Q: The target is the protein GrpE: MTDDDKKLKNEAENEDITFETELDSDNAKDPVEMIKTLKEKLKISQKERQEYLEGWQRTKADFVNAKKHEEEERGEFVKFSKRELIKELLPTLDSFHTAFGNKEAWEKVDLNWRMGVQYIYSQLLGALEKHGITLIDPKVGEPFDPAKHASISTVPTANKAEDHTVQAVVQKGYALHGKILEPARVKIYEYRE

The starting antibody Fv is: VH: QVELVQSGAEVKKPGESLKISCKGSGYTFRWAAMGWVRQAPGKGLEWMGIIFPVTGDTRYSPSFQGQVTISADKSISTAYLQWSSLKASDTAMYYCARTGYGEIQYSFDYWGQGTLVTVSS VL: DIALTQPASVSGSPGQSITISCTGTSSDVGRFGGVSWYQQHPGKAPKLMIYEDSNRPSGVSNRFSGSKSGNTASLTISGLQAEDEADYYCSSFIYDTPTHVFGGGTKLTVL

Modelled complex:
Amino acid sequence: MTDDDKKLKNEAENEDITFETELDSDNAKDPVEMIKTLKEKLKISQKERQEYLEGWQRTKADFVNAKKHEEEERGEFVKFSKRELIKELLPTLDSFHTAFGNKEAWEKVDLNWRMGVQYIYSQLLGALEKHGITLIDPKVGEPFDPAKHASISTVPTANKAEDHTVQAVVQKGYALHGKILEPARVKIYEYRE
Amino acid sequence: QVELVQSGAEVKKPGESLKISCKGSGYTFRWAAMGWVRQAPGKGLEWMGIIFPVTGDTRYSPSFQGQVTISADKSISTAYLQWSSLKASDTAMYYCARTGYGEIQYSFDYWGQGTLVTVSS
Amino acid sequence: DIALTQPASVSGSPGQSITISCTGTSSDVGRFGGVSWYQQHPGKAPKLMIYEDSNRPSGVSNRFSGSKSGNTASLTISGLQAEDEADYYCSSFIYDTPTHVFGGGTKLTVL
Repeated sequence: MTDDDKKLKNEAENEDITFETELDSDNAKDPVEMIKTLKEKLKISQKERQEYLEGWQRTKADFVNAKKHEEEERGEFVKFSKRELIKELLPTLDSFHTAFGNKEAWEKVDLNWRMGVQYIYSQLLGALEKHGITLIDPKVGEPFDPAKHASISTVPTANKAEDHTVQAVVQKGYALHGKILEPARVKIYEYRE
Repeated sequence: QVELVQSGAEVKKPGESLKISCKGSGYTFRWAAMGWVRQAPGKGLEWMGIIFPVTGDTRYSPSFQGQVTISADKSISTAYLQWSSLKASDTAMYYCARTGYGEIQYSFDYWGQGTLVTVSS
Repeated sequence: DIALTQPASVSGSPGQSITISCTGTSSDVGRFGGVSWYQQHPGKAPKLMIYEDSNRPSGVSNRFSGSKSGNTASLTISGLQAEDEADYYCSSFIYDTPTHVFGGGTKLTVL
């Protein structure tokens, strides 16, 4: 670096302005050995400088890699930062699904009010889907998937082809950006001869 | 990619019944409402009604109440518009159009290609 | 009894700005969900251009803008191009009935 180069140059110039051990008889008496000693000291100093440079370069690379890792972690944090709030809203969605599913009671409500509630549900669902929420709502007859579904009971069947398929969805499940928040709670068929 | 595909053009006589379809794909069909819009030849758009497939609830424009039946089969992601007895005045282009989500839910963000219904002797 | 009134036609030259009005018969127009605008070329399905008075869906040119003041919504097309020649419809959701209503349509001619 330019500033480091200037500093090194200045230090070399300052070494010519010397501490004086004047009349140092060791210097006068063994000039060949002094040259050898100074060469060894220079070589060690140059090696140490190179080691510091390499260490600095390695630390700089580690810092760049750490910043990349932090940026990736921040992205995941933003994606899932609303997880607990969203989980608190899930019972509200379940309440809508329960009201819609209770056909007898639902159909007694005035049509204008029923349509208004459905528009409100659509608005809430749309907002949640924009933020990465998807519904887990398997169809009857769909194979049971333990990654997405939780079996709460079984229903006997004489039809072997129905074994371990969804008989009913008791409570819908939810995922956030593909990660399960709540599995769908289902009843499954169980084959019995 | 959201897509609404309607059944093909129909040529009918007065008094005949007709059921046309609109199949939605690329979204969760049961959670978006589906509207039907009529356009008589050379005329403007007329909202006929809407269905919420999750409940089966329908609402009709007063001008079309009792004139048509709107239905849906959410298991095959399809909405229907049906006449029990066609009239010559039913000659028109018929579009299905779904509502969007959130702010768009009061607007029709995707439309079918249209089904031309011609009713003549 | 709620109606949306549009002029039957408007015209403009390429590069000009034009405005299409949509006036409702009551203050309930656009109260819930605003006013939306649709473009329809001959023989084609309508396309949503503006929703909630002023919002553009993805893929709609920023030459199209919407506004609403009182019972009147407006669609403005700037930098008019030949491809903008089409019929334009406003629409509103009326919560109390709950119904949708379309305006009578406006034919835009590019001279």

All structures and outcomes here are computed predictions, not laboratory measurements.

With each chain numbered sequentially, what does I50Y do in the heavy chain (HC)?

A: Computed binding goes down sharply, so the starting design remains the reference. HC Ile50, in CDR-H2, only grazes target Met115 and Tyr119. The variant has no reliable placement on GrpE, so crowding by the larger tyrosine is only a possible explanation.

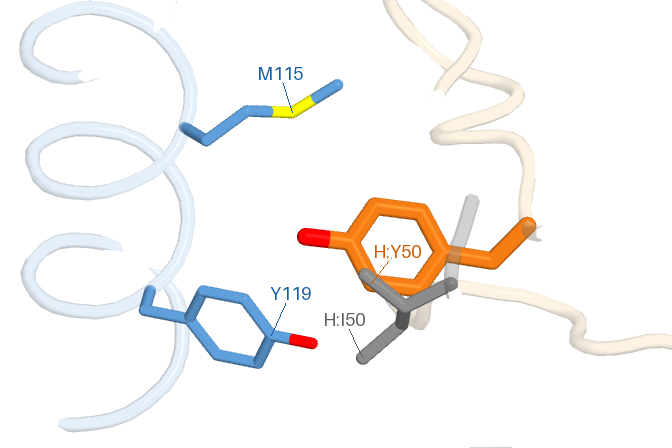
HC I50Y near target Met115 and Tyr119, with the old side chain gray, the new one orange and target residues blue. Throughout, dashed lines are the polar contacts of just the one model drawn; the discussion ignores those that don't recur across predictions.

Q: What about HC F52Y+D57E+G102S with T97S in the light chain (LC)?

A: It ranks far worse and is dropped. In the reference's CDR-H2, HC Phe52 rests against target Met115, Gln118 and Tyr119, while HC Asp57 hydrogen-bonds to target Trp106 and Gln118 and forms a salt bridge with Arg114. HC Gly102 in CDR-H3 and LC Thr97 in CDR-L3 merely brush GrpE. The new contacts are uncertain, and this variant cannot single out a culprit.

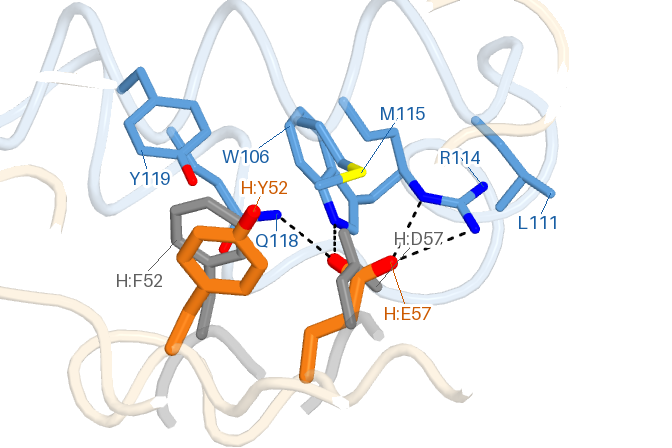
HC F52Y+D57E with target Trp106, Leu111, Arg114, Met115, Gln118 and Tyr119.

Q: How does HC F52T fare?

A: It is predicted to bind more weakly, and the reference stands. No dependable pose emerges, but a small, polar threonine probably cannot cover the surface that the phenyl ring covers on target Met115, Gln118 and Tyr119.

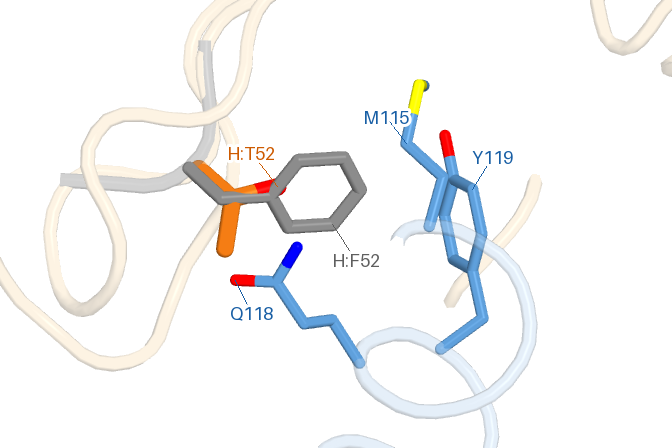
HC F52T laid onto the reference pose, with target Met115, Gln118 and Tyr119.

Q: And HC W31V+F52T+D57Q with LC H100M?

A: By the model, this variant is far less likely to bind, and it is discarded. In the reference, HC Trp31 in CDR-H1 lies against target Leu125, Glu129 and Leu135, and LC His100 in CDR-L3 hydrogen-bonds to target Tyr119. The mutations remove both of these side chains, the ring of HC Phe52 and the charge of HC Asp57. The pose is unresolved, but the fall exceeds that of HC F52T alone, suggesting that the other mutations collectively add harm.

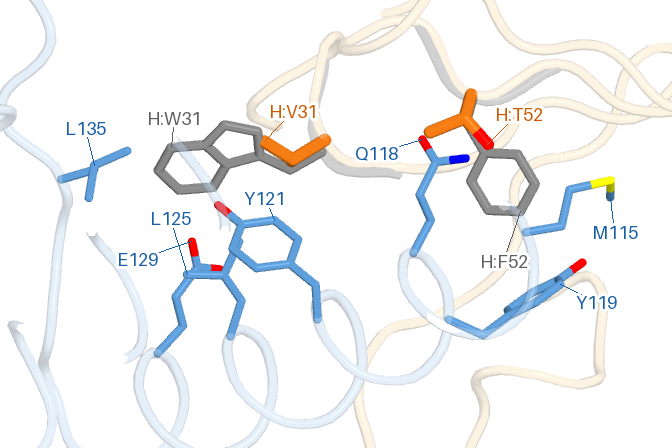
HC W31V+F52T laid onto the reference pose, with target residues including Met115, Tyr119, Leu125 and Leu135.

Q: What happens with HC F52L?

A: Computed binding drops steeply, so phenylalanine stays. Leucine is hydrophobic, but branched rather than flat. Although the variant cannot be placed with confidence, the result suggests that the patch around target Met115 and Tyr119 needs a matching shape as well as a nonpolar partner.

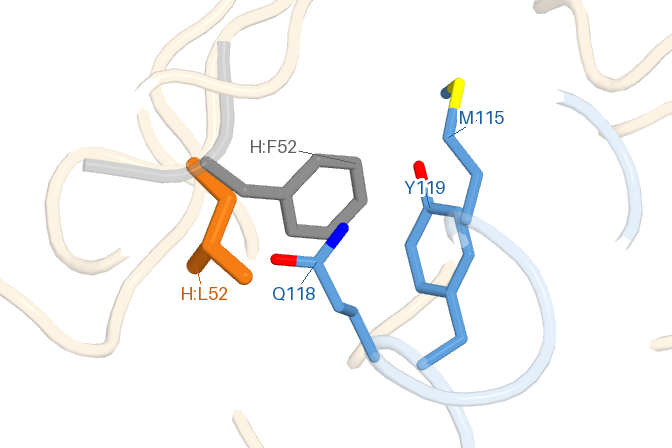
HC F52L laid onto the reference pose, with target Met115, Gln118 and Tyr119.

Q: And HC F52Y by itself?

A: It ranks far worse and is set aside, again without a trustworthy pose. Tyrosine adds only a hydroxyl, which may lack room or a hydrogen-bond partner where HC Phe52 meets GrpE. This mutation alone could account for the fall of the earlier combination containing it.

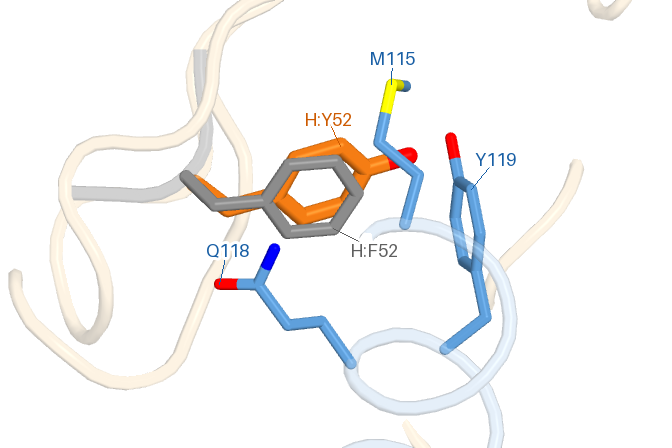
HC F52Y laid onto the reference pose, with target Met115, Gln118 and Tyr119.

Q: What does HC T99E do?

A: The modelled interface improves, and this variant becomes the reference. HC Thr99, in CDR-H3, has no lasting contact with GrpE, whereas glutamate reaches target Tyr119, lying against it and forming a hydrogen bond. A carboxylate is a good acceptor for a tyrosine hydroxyl, which probably outweighs the packing lost between HC Gln105 and that same tyrosine.

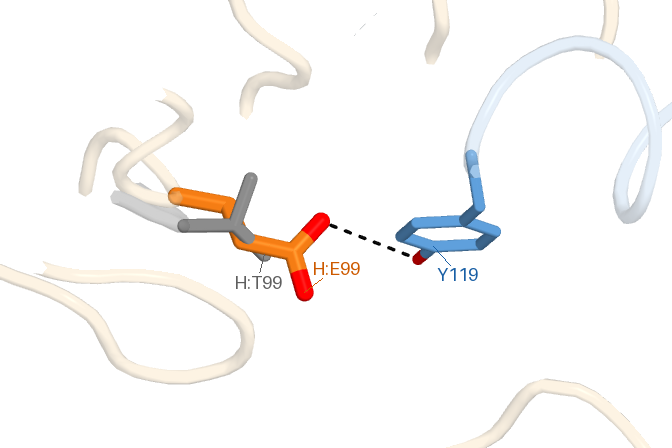
HC T99E with target Tyr119.

Q: How about LC P98L?

A: Computed binding is essentially unchanged, so the mutation is not kept. LC Pro98, in CDR-L3, sits against target Asn112 and Met115. Leucine retains both contacts and also reaches target Tyr119, with no evident benefit.

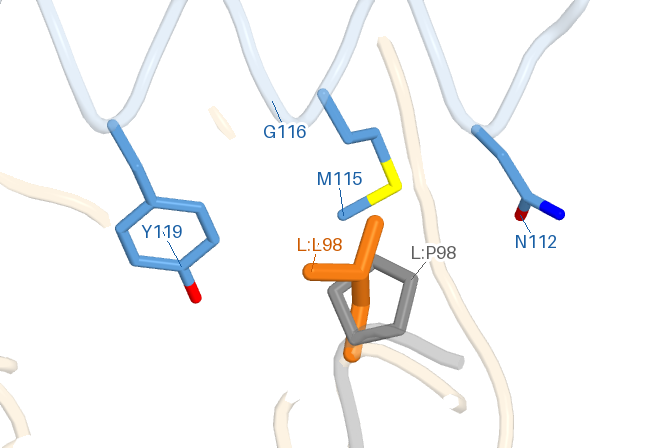
LC P98L with target Asn112, Met115, Gly116 and Tyr119.

Q: What comes of HC R30E+A32Y+Y106F with LC P98M?

A: The variant is predicted to bind more tightly and takes over as the reference. In CDR-H1, HC Arg30's salt bridge with target Asp137 gives way to one between HC Glu30 and target Lys172, although the like charge of Asp137 stays close. Unlike the alanine it replaces, HC Tyr32 lies against target Gly126 and Glu129 and hydrogen-bonds to the latter, while HC Tyr101 loses its hold on that glutamate.

HC Phe106 preserves the contact with target Tyr119, and LC Met98 those with target Asn112 and Met115. Elsewhere, HC Thr28 now meets target Leu135, HC Trp31 meets target Tyr121, and HC Arg59 hydrogen-bonds to target Asn112. Because the mutations arrive together, none can take the credit individually.

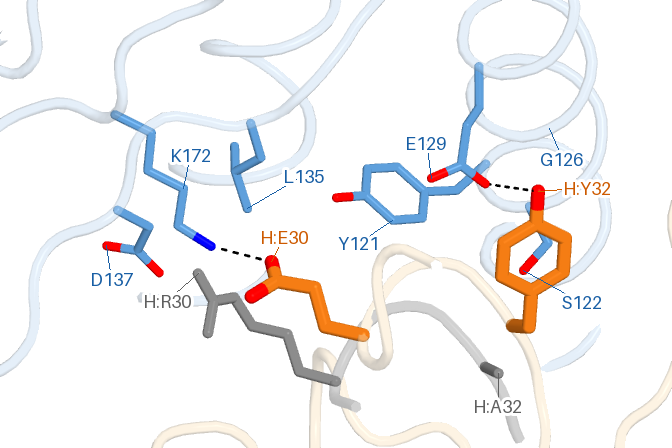
HC R30E+A32Y with target residues including Gly126, Glu129, Asp137 and Lys172.

Q: What about LC M98F?

A: It ranks worse, so methionine is retained. Phenylalanine keeps the contacts with target Asn112 and Met115 and adds Gly116 and Tyr119. However, HC Trp31 loses a backbone hydrogen bond with target Ser122, and HC Tyr32 loses its bond to target Glu129. The rigid ring may shift the antibody enough to disturb CDR-H1.

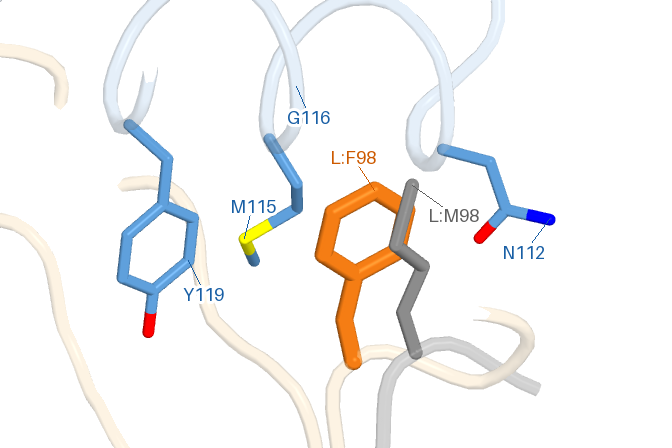
LC M98F with target Asn112, Met115, Gly116 and Tyr119.

Q: And HC A33L?

A: The modelled interface deteriorates, leaving the reference as it is. HC Ala33, in CDR-H1, just skims target Ser122. Leucine reaches target Tyr119, but HC Trp31 loses contact with target Tyr121, perhaps because the added bulk displaces the loop.

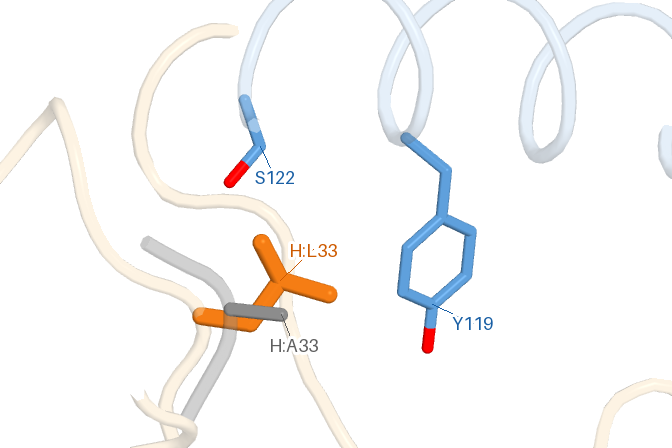
HC A33L with target Tyr119 and Ser122.

Q: How does HC Y32S fare?

A: Computed binding goes up, making this the reference. Serine gives up the tyrosine's contacts with target Gly126 and Glu129 and only grazes Ser122. Meanwhile, HC Tyr101 recovers its hydrogen bond to target Glu129 and settles against Ser122, and HC Arg59 meets target Leu111, though HC Gln105 lets go of target Tyr119. Plausibly the two HC tyrosines compete for one glutamate, and a small residue leaves room for the better-placed HC Tyr101.

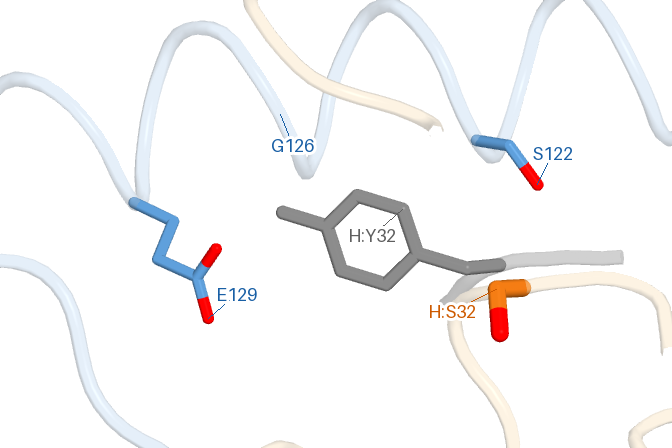
HC Y32S with target Ser122, Gly126 and Glu129.

Q: What does LC F32Y do?

A: It ranks about level with the reference and is not carried forward. Neither ring at this CDR-L1 position makes persistent contact with GrpE, so the hydroxyl apparently has nothing there to engage.

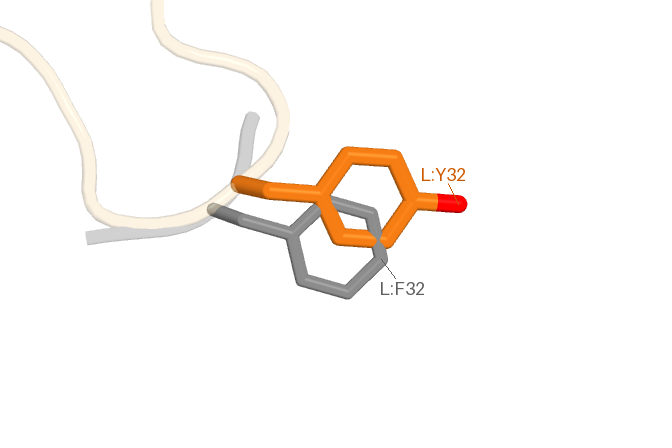
LC F32Y, with no target residue close enough to draw.

Q: And HC V54I+T55F+E103D with LC D96W?

A: This variant is predicted to bind far more weakly and is rejected. In CDR-H2, HC Ile54 loses the valine's contact with target Phe100. HC Phe55 still lies against target Phe100 and Trp106, but forfeits the threonine's hydrogen bond to Gln118 and backbone bond with Lys103. In CDR-L3, LC Trp96 loses the aspartate's backbone hydrogen bond with target Asn112.

In CDR-H3, HC Asp103 gains a salt bridge with target Lys130, and HC Gln105 bonds again to the backbone of target Tyr119. The losses seem to outweigh these gains, though no single mutation can be blamed.

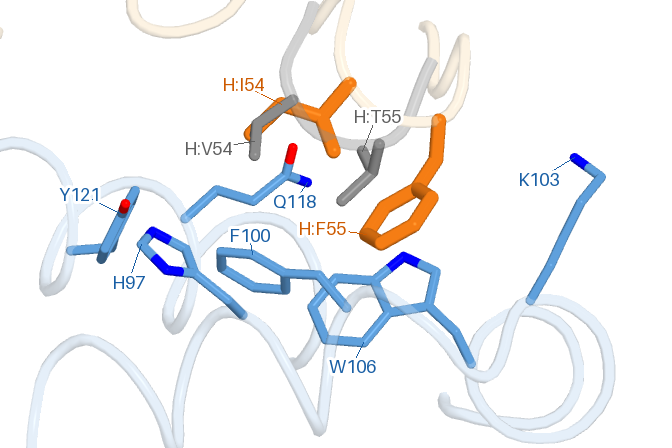
HC V54I+T55F with target residues including Phe100, Lys103, Trp106 and Gln118.

Q: Which design ranks best overall?

A: The one carrying HC R30E+A32S+T99E+Y106F and LC P98M: VH: QVELVQSGAEVKKPGESLKISCKGSGYTFEWSAMGWVRQAPGKGLEWMGIIFPVTGDTRYSPSFQGQVTISADKSISTAYLQWSSLKASDTAMYYCAREGYGEIQFSFDYWGQGTLVTVSS VL: DIALTQPASVSGSPGQSITISCTGTSSDVGRFGGVSWYQQHPGKAPKLMIYEDSNRPSGVSNRFSGSKSGNTASLTISGLQAEDEADYYCSSFIYDTMTHVFGGGTKLTVL

It ranks far better than the start, and its interface is predicted with moderate confidence.

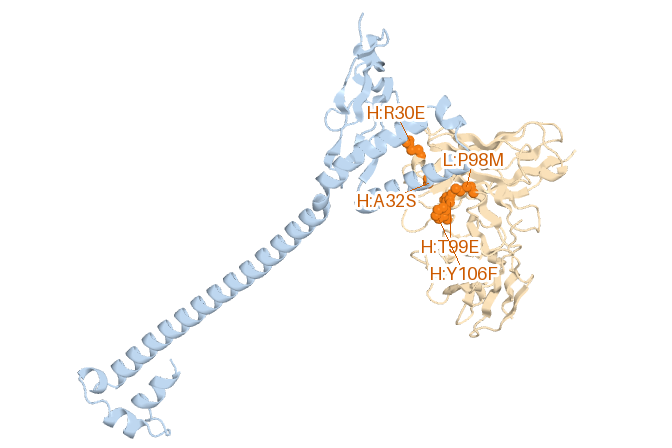
The final complex, with GrpE pale blue, the antibody pale orange and side chains that differ from the start as orange spheres.

Q: What does this target want from a binder?

A: The predictions favor aromatic rings against GrpE's helical surface, supported by well-placed polar groups. HC Phe52 covers target Met115, Gln118 and Tyr119, and outranks threonine, leucine and tyrosine. HC Glu99 offers target Tyr119 a hydrogen-bond acceptor, and a small HC Ser32 appears to leave target Glu129 to HC Tyr101.

The modelled contacts also favor the broad ring of HC Trp31 by target Leu125 and Leu135, the hydrogen-bonding HC Thr55 by target Gln118, and the acidic HC Asp57 by target Arg114, although these positions are changed only in combinations.

The predictions argue against extra bulk such as HC Tyr50, HC Leu33 or LC Phe98, and against gaining a local contact at the expense of established ones elsewhere.